The binder, a nanobody, covered a surface of a YCII-related domain-containing protein from Fulvivirgaceae made up of one face of a helix and the neighbouring strand and loop residues. All structures and binding outcomes were computed, not measured. Both chains are numbered sequentially, without an antibody numbering scheme.

Target sequence: MKEFITLAYPDGTHLGKLSTKEKQQHIDDVMAYLEDLDRQGKIKSAEPLADIGRQIIGKKGEITDGPFVETKETVAGFFHILAKDMEKAISIAKANPMFNLEEGGRLEVRPMGIINKI

Starting nanobody sequence: QVQLQESGGGLVQPGGSLRLSCAASGFSRFIKLFGWFRQAPGKEREFVAASTRNGVRTNYADSVKGRFTISTDNAKNTVYLQMNSLNSGDTAVYYCAALVFGPYDSEDPEDYSYWGQGTQVTVSS

In silico complex, binder last:
């Protein structure tokens, strides 16, 4: 099994539009998705990320830090998954309950442990 | 799917002790924080204690610090609240709660996604 990280970029307002019951249903759907993957040995971890933080930008001798630039798109969490290959990793990612929401969003699926030289 | 079940409540004299238990069933590996809350008649639900699933981090409300101890048993998916030196101010319904998404030091009940039905603790005056 190879390791992949999925980075979740939900539409920034989608949870804000949900009723309390709809938010709870979404949490339950995410828990069911995680449990199914765990039973299959396809997930190592999953963590939400806050929508606030700091960034550090620079080059030799010129490093600054500050709040990261607010955009329409902020990483809201990650899933550390196990799959045979990229095609299977994509299949796992497409089953993410965020794609059941009207606003949806974007997932990046990236192999782990690969260093590309330029 | 995640279900929480409290037990261990009851009637106790001032200065006494009780141990509450909360068994988690369903998918509990991804629960990040277990919490205890309580609600006295006519009052809002208030934070009592919380622990990370592995027990490494714990938080306590000031009113219970030094008297109450939260602990976890990962093998049984159970969290405990040992309550010592009880007084009449501790009389309430005690709720177990689980946080999946939120700050790992959260004392806010709105951050907790799953709740038990509650167990009554009564300290006779």
């Amino acid at each position: 099994m190879k390791e992949f990280i999925t980075l979740a970029y939900p539409d920034g307002t989608h949870l804000g539009k949900l009723s309390t019951k709809e938010k709870q249903q979404h949490i339950d759907d995410v828990m069911a998705y995680l449990e199914d993957l765990d039973r299959q040995g396809k997930i190592k971890s999953a963590e939400p990320l806050a929508d606030i933080g700091r960034q550090i930008i620079g080059k030799k001798g010129e490093i600054t830090d500050g709040p990261f630039v607010e955009t329409k798109e902020t990483v809201a969490g990650f899933f550390h998954i196990l799959a045979k290959d990229m095609e299977k990793a994509i299949s796992i990612a497409k089953a993410n309950p965020m794609f059941n929401l009207e606003e949806g969003g974007r997932l990046e699926v990236r192999p782990m442990g690969i260093i590309n030289k330029i | 799917q995640v279900q929480l079940q409290e037990s261990g409540g009851g009637l106790v004299q001032p200065g006494g002790s009780l141990r509450l238990s909360c068994a988690a069933s369903g998918f509990s590996r991804f629960i990040k924080l277990f919490g205890w809350f309580r609600q006295a008649p006519g009052k809002e639900r208030e934070f009592v204690a919380a622990s990370t699933r592995n027990g490494v981090r714990t938080n306590y409300a000031d009113s219970v610090k030094g008297r109450f101890t939260i602990s976890t048993d990962n093998a049984k998916n159970t969290v405990y609240l040992q309550m010592n030196s009880l007084n009449s101010g501790d009389t309430a319904v005690y709720y177990c709660a689980a946080l999946v998404f939120g700050p790992y030091d959260s004392e806010d009940p709105e951050d907790y996604s799953y709740w038990g039905q509650g167990t009554q603790v009564t300290v006779s005056s």

In the starting model, the binder's CDR1 lay against target Met31, Leu34, Glu35 and Asp38 on the helix and against the stretch from Ile43 to Glu47. Its CDR3 met the helix between target Gln24 and Met31 and reached Glu47 and Pro48. Each variant was compared with its parent, the best design up to that point.

## Variant 1: F30L + F101Y + Y114V

As a result of F30L + F101Y + Y114V, predicted affinity was lost. In the parent, binder Phe30 (CDR1) lay among target Met31, Leu34, Ile43, Ser45 and Ala46. In CDR3, Phe101 touched target Ile27, Val30 and Pro48, while Tyr114 covered target Ile27 and Met31 and hydrogen-bonded to Asp28. The variant could not be placed reliably, perhaps because two aromatic rings had given way to smaller side chains.

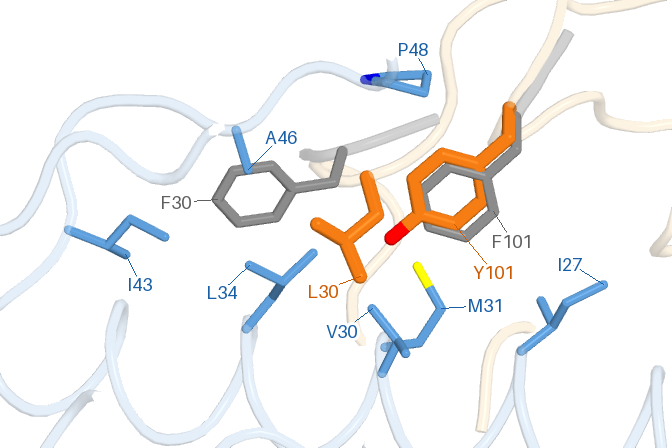
F30L and F101Y laid onto the parent's pose near target Val30, Leu34 and Pro48, with old side chains gray, new ones orange and target residues blue. Each close-up shows one of several predicted models, with close polar atoms joined by dashes; some don't hold up in repeat predictions, and the text doesn't count them.

## Variant 2: Y104L + S113D

The Y104L + S113D variant showed essentially unchanged predicted binding and was not kept. In CDR3, Leu104 gave up the tyrosine's hydrogen bond to target Glu47, which suggested that this bond was dispensable. Binder Asp113, like the serine, touched target Ile27 and bonded to Gln24 through its backbone. Binder Phe101 traded target Ile27 for Leu34.

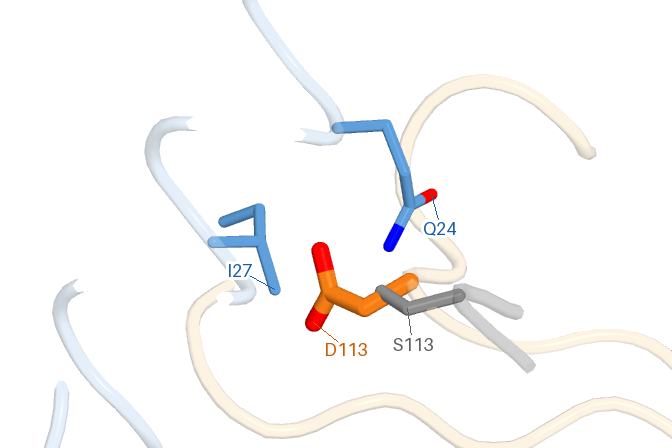
S113D beside target Gln24 and Ile27.

## Variant 3: Y104H + S113T

Variant Y104H + S113T behaved in the model as a compromised binder. Its placement was too uncertain to show whether the parent's bonds to target Glu47 and Gln24 survived. Both binder positions had just tolerated other residues, and the contacts did not explain the difference.

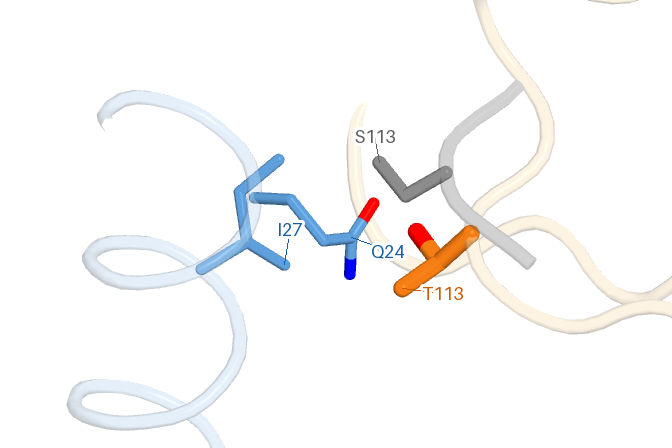
S113T beside target Gln24 and Ile27.

## Variant 4: F30V + F101Y

One would expect the F30V + F101Y variant to bind more weakly than the parent. No dependable binding mode emerged. Valine was probably too short to reach from the target's helix to Ala46 as binder Phe30 had, and Tyr101 added a hydroxyl at a nonpolar patch. The two effects could not be separated.

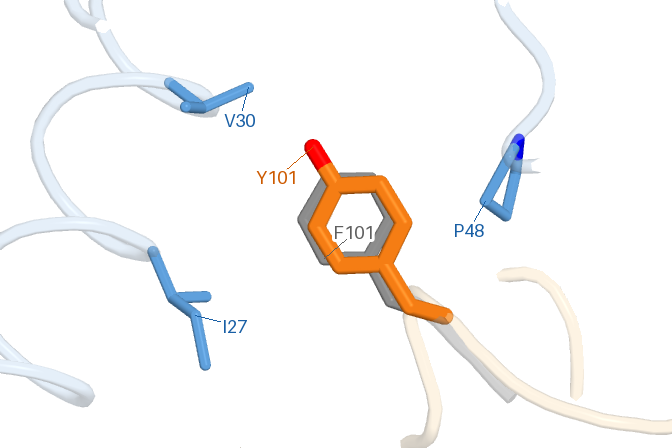
F101Y laid onto the parent's pose near target Ile27, Val30 and Pro48.

## Variant 5: F30L + G102L

As a result of F30L + G102L, computed affinity fell, and the complex was left undefined. Leucine preserved the hydrophobicity of binder Phe30 but not its broad, flat ring. Binder Gly102 in CDR3 had only grazed target Pro48, and a side chain there may have restricted the loop's shape.

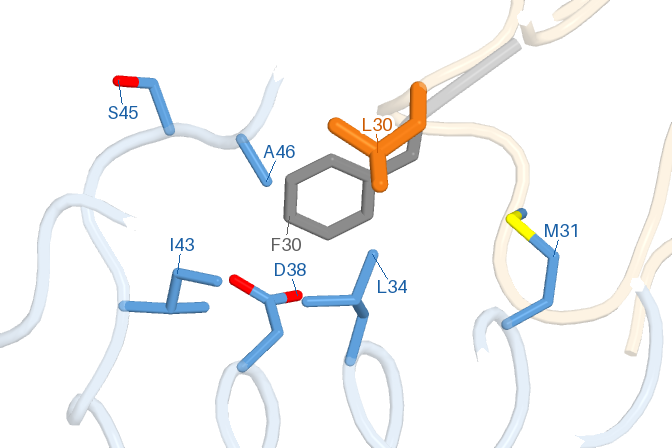
F30L among target Met31, Leu34, Ile43 and Ala46.

## Variant 6: R29D + S113M

The R29D + S113M variant showed poorer predicted binding, without a settled position on the target. Binder Arg29 in CDR1 had formed a salt bridge with target Asp38 and a hydrogen bond to the backbone of Lys44. Aspartate would bring a like charge toward target Asp38, a plausible cause, although the larger binder Met113 may also have contributed.

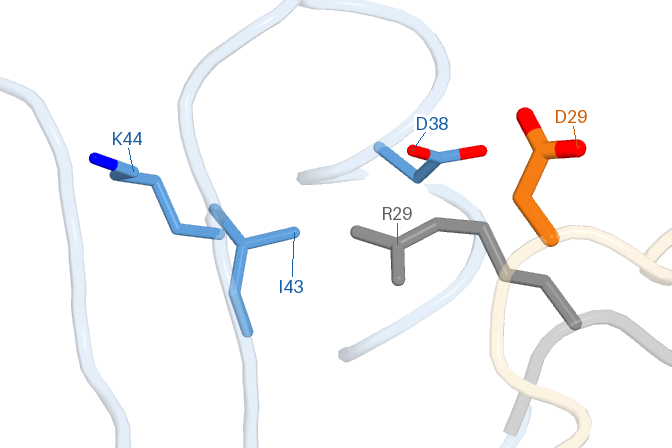
R29D near target Asp38, Ile43 and Lys44.

## Variant 7: F27K + R29L

Variant F27K + R29L was modelled as a weaker binder and could not be positioned with confidence. Binder Phe27 in CDR1 had rested on target Leu34, Glu35 and Asp38. Lysine offered a positive charge to this acidic stretch, but apparently did not make up for the loss of both the ring and the binder's Arg29 salt bridge.

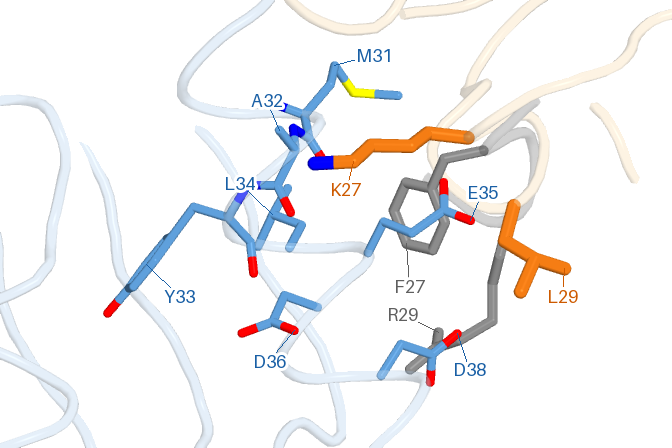
F27K and R29L laid onto the parent's pose near target Leu34, Glu35 and Asp38.

## Variant 8: R29E + S113H + Y114N

One would expect R29E + S113H + Y114N to hold the target less tightly than the parent. The new contacts could not be resolved. Glutamate reversed the binder's charge opposite target Asp38, histidine added bulk near target Gln24, and asparagine lacked the ring that had covered target Ile27 and Met31. Any of these could have been responsible.

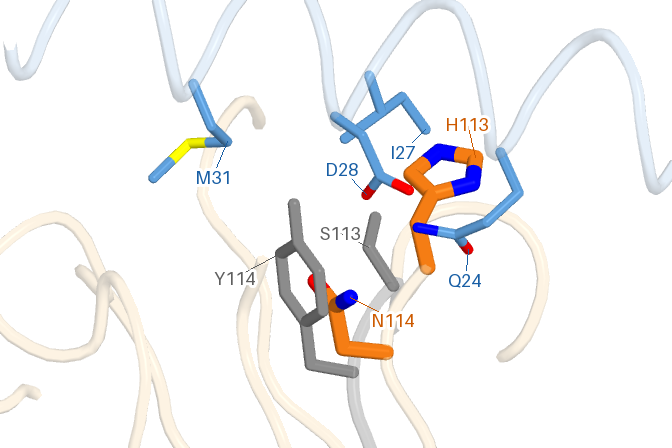
Y114N and S113H along target Gln24, Ile27, Asp28 and Met31.

## Variant 9: G26D + R29D + F30I

With G26D + R29D + F30I, predicted affinity declined and no trustworthy arrangement was found. Binder Gly26 had made no lasting target contact. The edits put two acids into CDR1, which faced target Glu35 and Asp38, and removed the binder's Phe30 ring, so repulsion and poorer packing were both plausible.

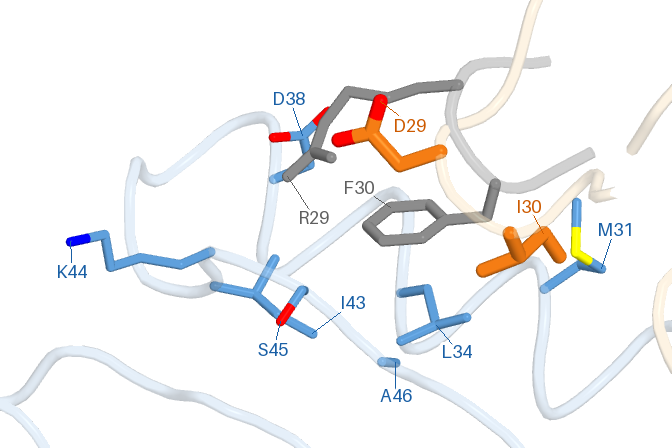
F30I and R29D laid onto the parent's pose near target Leu34, Asp38, Lys44 and Ala46.

## Variant 10: F27Y + F30E

The F27Y + F30E variant showed poorer computed binding, and its orientation was uncertain. Tyrosine retained the ring that had lain on target Leu34 and Glu35. Glutamate was the likelier liability, since it would carry a charge into the largely nonpolar site formed by target Met31, Leu34, Ile43 and Ala46.

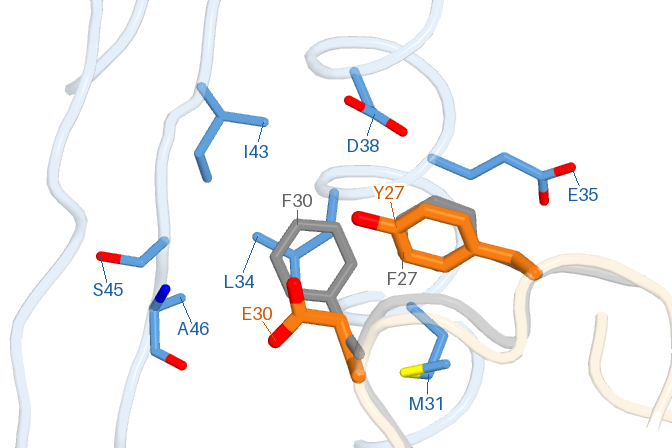
F30E and F27Y near target Met31, Leu34, Glu35 and Ile43.

## Variant 11: K32F + D105N

Variant K32F + D105N behaved in the model as an improved binder and became the parent. Binder Lys32 in CDR1 had formed a salt bridge with target Glu47 and a hydrogen bond to the backbone of Ala46. Phenylalanine instead lay against target Glu47 and Pro48. Binder Asn105 in CDR3 brushed target Asp51, which the aspartate had not steadily contacted and might have repelled.

Binder Pro103 now met target Asp51 and Ala76, and Tyr104 exchanged its bond to target Glu47 for a backbone-to-backbone hydrogen bond with Leu49. Binder Ser113 lost its bond to target Gln24. The new seating of CDR3 may have outweighed the lost polar contacts, but neither edit could be credited alone.

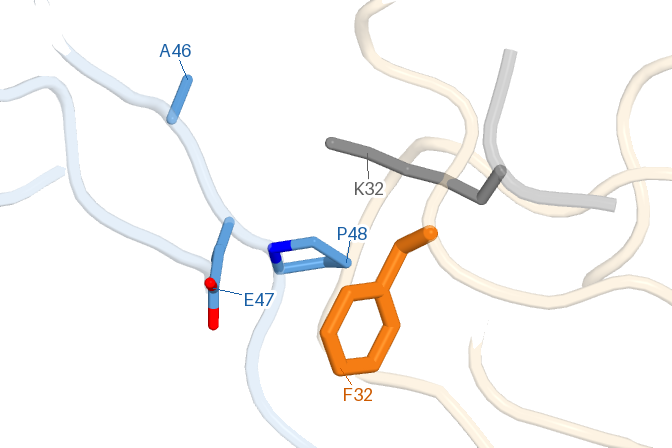
K32F beside target Ala46, Glu47 and Pro48.

## Variant 12: L33I + R57S + S113G

One would expect the L33I + R57S + S113G variant to bind more tightly than the parent, and it was carried forward. Binder positions 33 (CDR1) and 57 (CDR2) had no persistent target contact before or after. Binder Gly113 gave up the serine's contact with target Ile27 but restored the backbone bond to Gln24, possibly through added flexibility. Binder Phe32 lost touch with target Glu47. These small shifts only partly explained the gain.

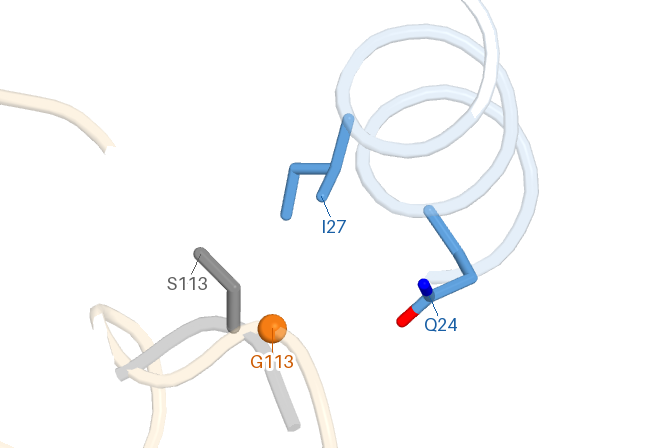
S113G beside target Gln24 and Ile27.

## Variant 13: R29Y + F32K

As a result of R29Y + F32K, predicted affinity dropped sharply, and the binder could no longer be placed reliably. Tyrosine could not reproduce the arginine's salt bridge to target Asp38, and the return to lysine removed the ring on target Pro48. Both CDR1 contacts may have helped hold the parent in position.

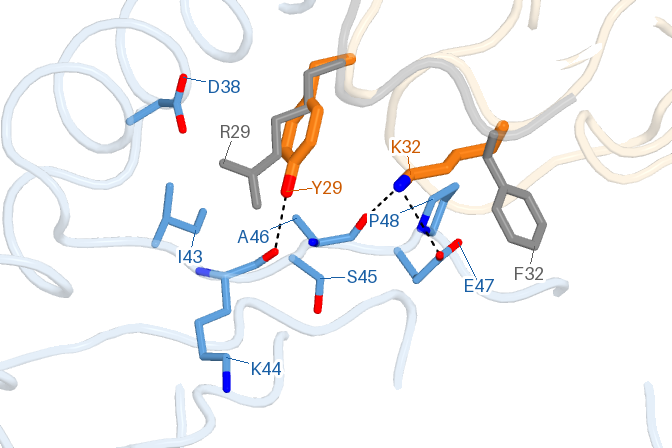
R29Y and F32K near target Asp38, Lys44, Glu47 and Pro48.

## Variant 14: R29Y + F30Y

The R29Y + F30Y variant showed poorer predicted binding. Binder Tyr29 held no stable contact, forfeiting the links to target Asp38 and Lys44. Binder Tyr30 kept target Leu34, Ser45 and Ala46, lost Ile43, and gained packing and a hydrogen bond with Asp38. That neutral bond apparently did not compensate for the losses.

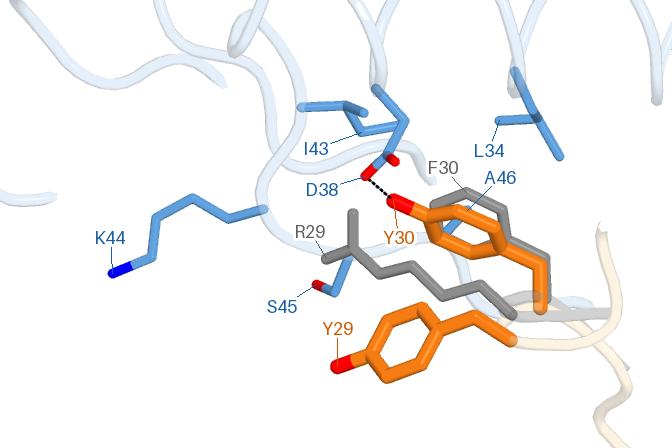
F30Y and R29Y near target Leu34, Asp38, Ile43 and Lys44.

## Variant 15: I31V + F101W

Variant I31V + F101W was modelled as a stronger binder and replaced the parent. Binder Phe101 had touched only the helix, at target Ile27, Val30 and Met31. Tryptophan kept target Val30 and extended to Pro48, Ala76, Gly77, Phe78 and Phe79. Binder Pro103 added target Leu15 and Thr74, and binder Phe30 added target Asp38. Binder position 31 (CDR1) made no regular contact with either side chain, so the larger indole spanning helix and strands was the likelier cause, though it was not tested alone.

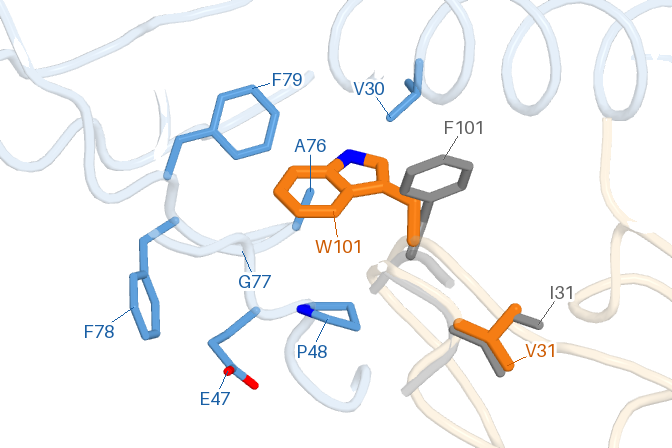
F101W and I31V, shown with target Val30, Pro48, Ala76, Phe78 and Phe79.

## Variant 16: G102F + P103M + Y104E

One would expect G102F + P103M + Y104E to bind far more weakly than the parent. Binder Phe102 pressed on target Pro48, which glycine had only skimmed. Met103 kept target Leu15 and reached Lys23, but lost the proline's contacts with Asp51, Thr74 and Ala76. Glu104 lost the tyrosine's packing on target Pro48, Leu49 and Ala50 and its backbone bonds to Leu49 and Asp51. Binder Trp101 also left target Ala76 and Phe78, suggesting that the whole CDR3 tip was displaced.

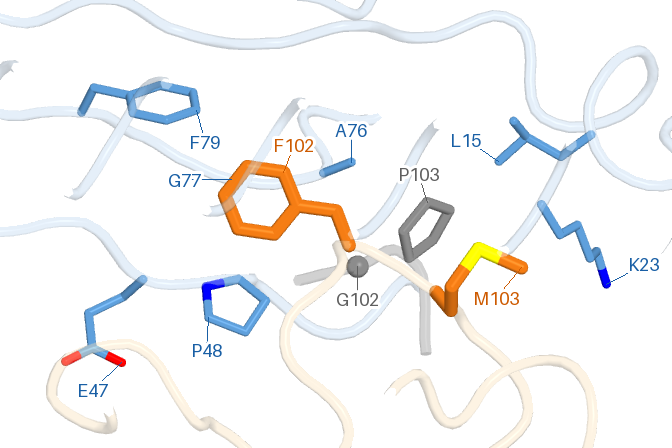
P103M and G102F near target Leu15, Lys23, Pro48 and Ala76.

## Variant 17: N54D + P103R + E107A

With N54D + P103R + E107A, much of the computed affinity was lost. Binder positions 54 (CDR2) and 107 (CDR3) had no sustained target contact in either design. Binder Arg103 kept none of the proline's contacts and formed no salt bridge with target Asp51. Binder Trp101 lost target Ala76, and Tyr104 lost its packing and backbone bond with target Leu49. The rigid proline had probably held its neighbours in place.

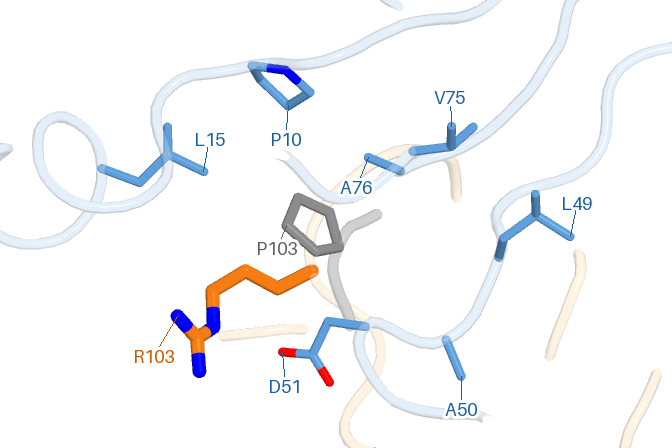
P103R near target Leu15, Leu49, Asp51 and Ala76.

## Variant 18: L99W + P103Y

The L99W + P103Y variant showed much poorer predicted binding. In CDR3, Trp99 lost the leucine's faint contact with target Pro48. Binder Tyr103 kept target Asp51 and Ala76 but exchanged Leu15 and Thr74 for Pro10 and His14. Binder Tyr104 lost target Pro48 and its backbone bond to Leu49. New contacts elsewhere, including binder Trp101 with target Glu47, evidently did not compensate. That bond to target Leu49 vanished in every variant lacking binder Pro103, although each carried other edits.

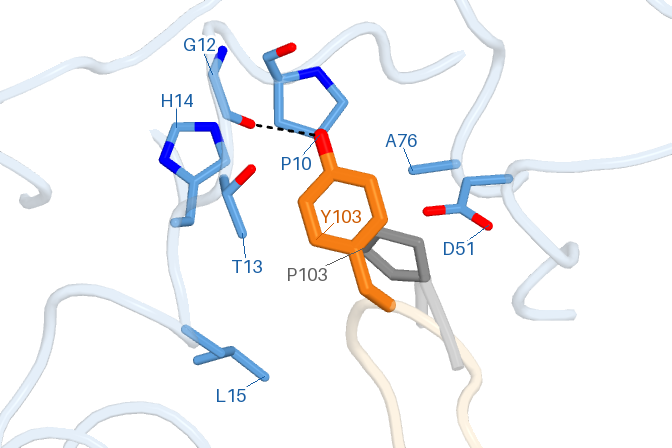
P103Y near target Pro10, His14, Asp51 and Ala76.

## Final design

The best design was variant 15, which carried I31V + K32F + L33I + R57S + F101W + D105N + S113G. It was predicted to bind far better than the starting nanobody, with moderate confidence in the modelled interface.

Final nanobody sequence: QVQLQESGGGLVQPGGSLRLSCAASGFSRFVFIFGWFRQAPGKEREFVAASTRNGVSTNYADSVKGRFTISTDNAKNTVYLQMNSLNSGDTAVYYCAALVWGPYNSEDPEDYGYWGQGTQVTVSS

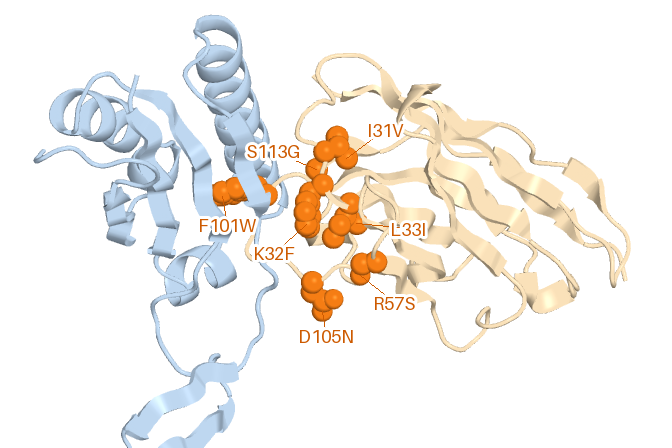
The final complex, with the target pale blue, the binder pale orange and side chains that differ from the start as orange spheres.

## What the predictions favored

Because edits were always combined, each positional preference was an inference. In CDR1, the predictions favored Arg29 opposite target Asp38 and the Lys44 backbone, and Phe30 against target Leu34, Ile43 and Ala46. Binder Phe27 on the helix and Phe32 on target Pro48 completed a largely aromatic face.

In CDR3, they favored a large aromatic, Trp101, between target Val30, Pro48 and Phe79. A compact Gly102 and Pro103 followed, apparently positioning the Tyr104 backbone to bond with target Leu49 and Asp51. Binder Val100 touched target Met31, Gly113 bonded through its backbone to target Gln24, and Tyr114 covered target Ile27 and Met31 while bonding to Asp28. At the edge, binder Glu110 bonded to target Thr20, and Asp111 paired with target Lys23 despite lying near the like-charged Asp51.

The predictions disfavored acidic or uncharged replacements for binder Arg29, aliphatic or polar replacements for Phe30, loss of the rings at 27 and 114, and bulky side chains at 102 and 103.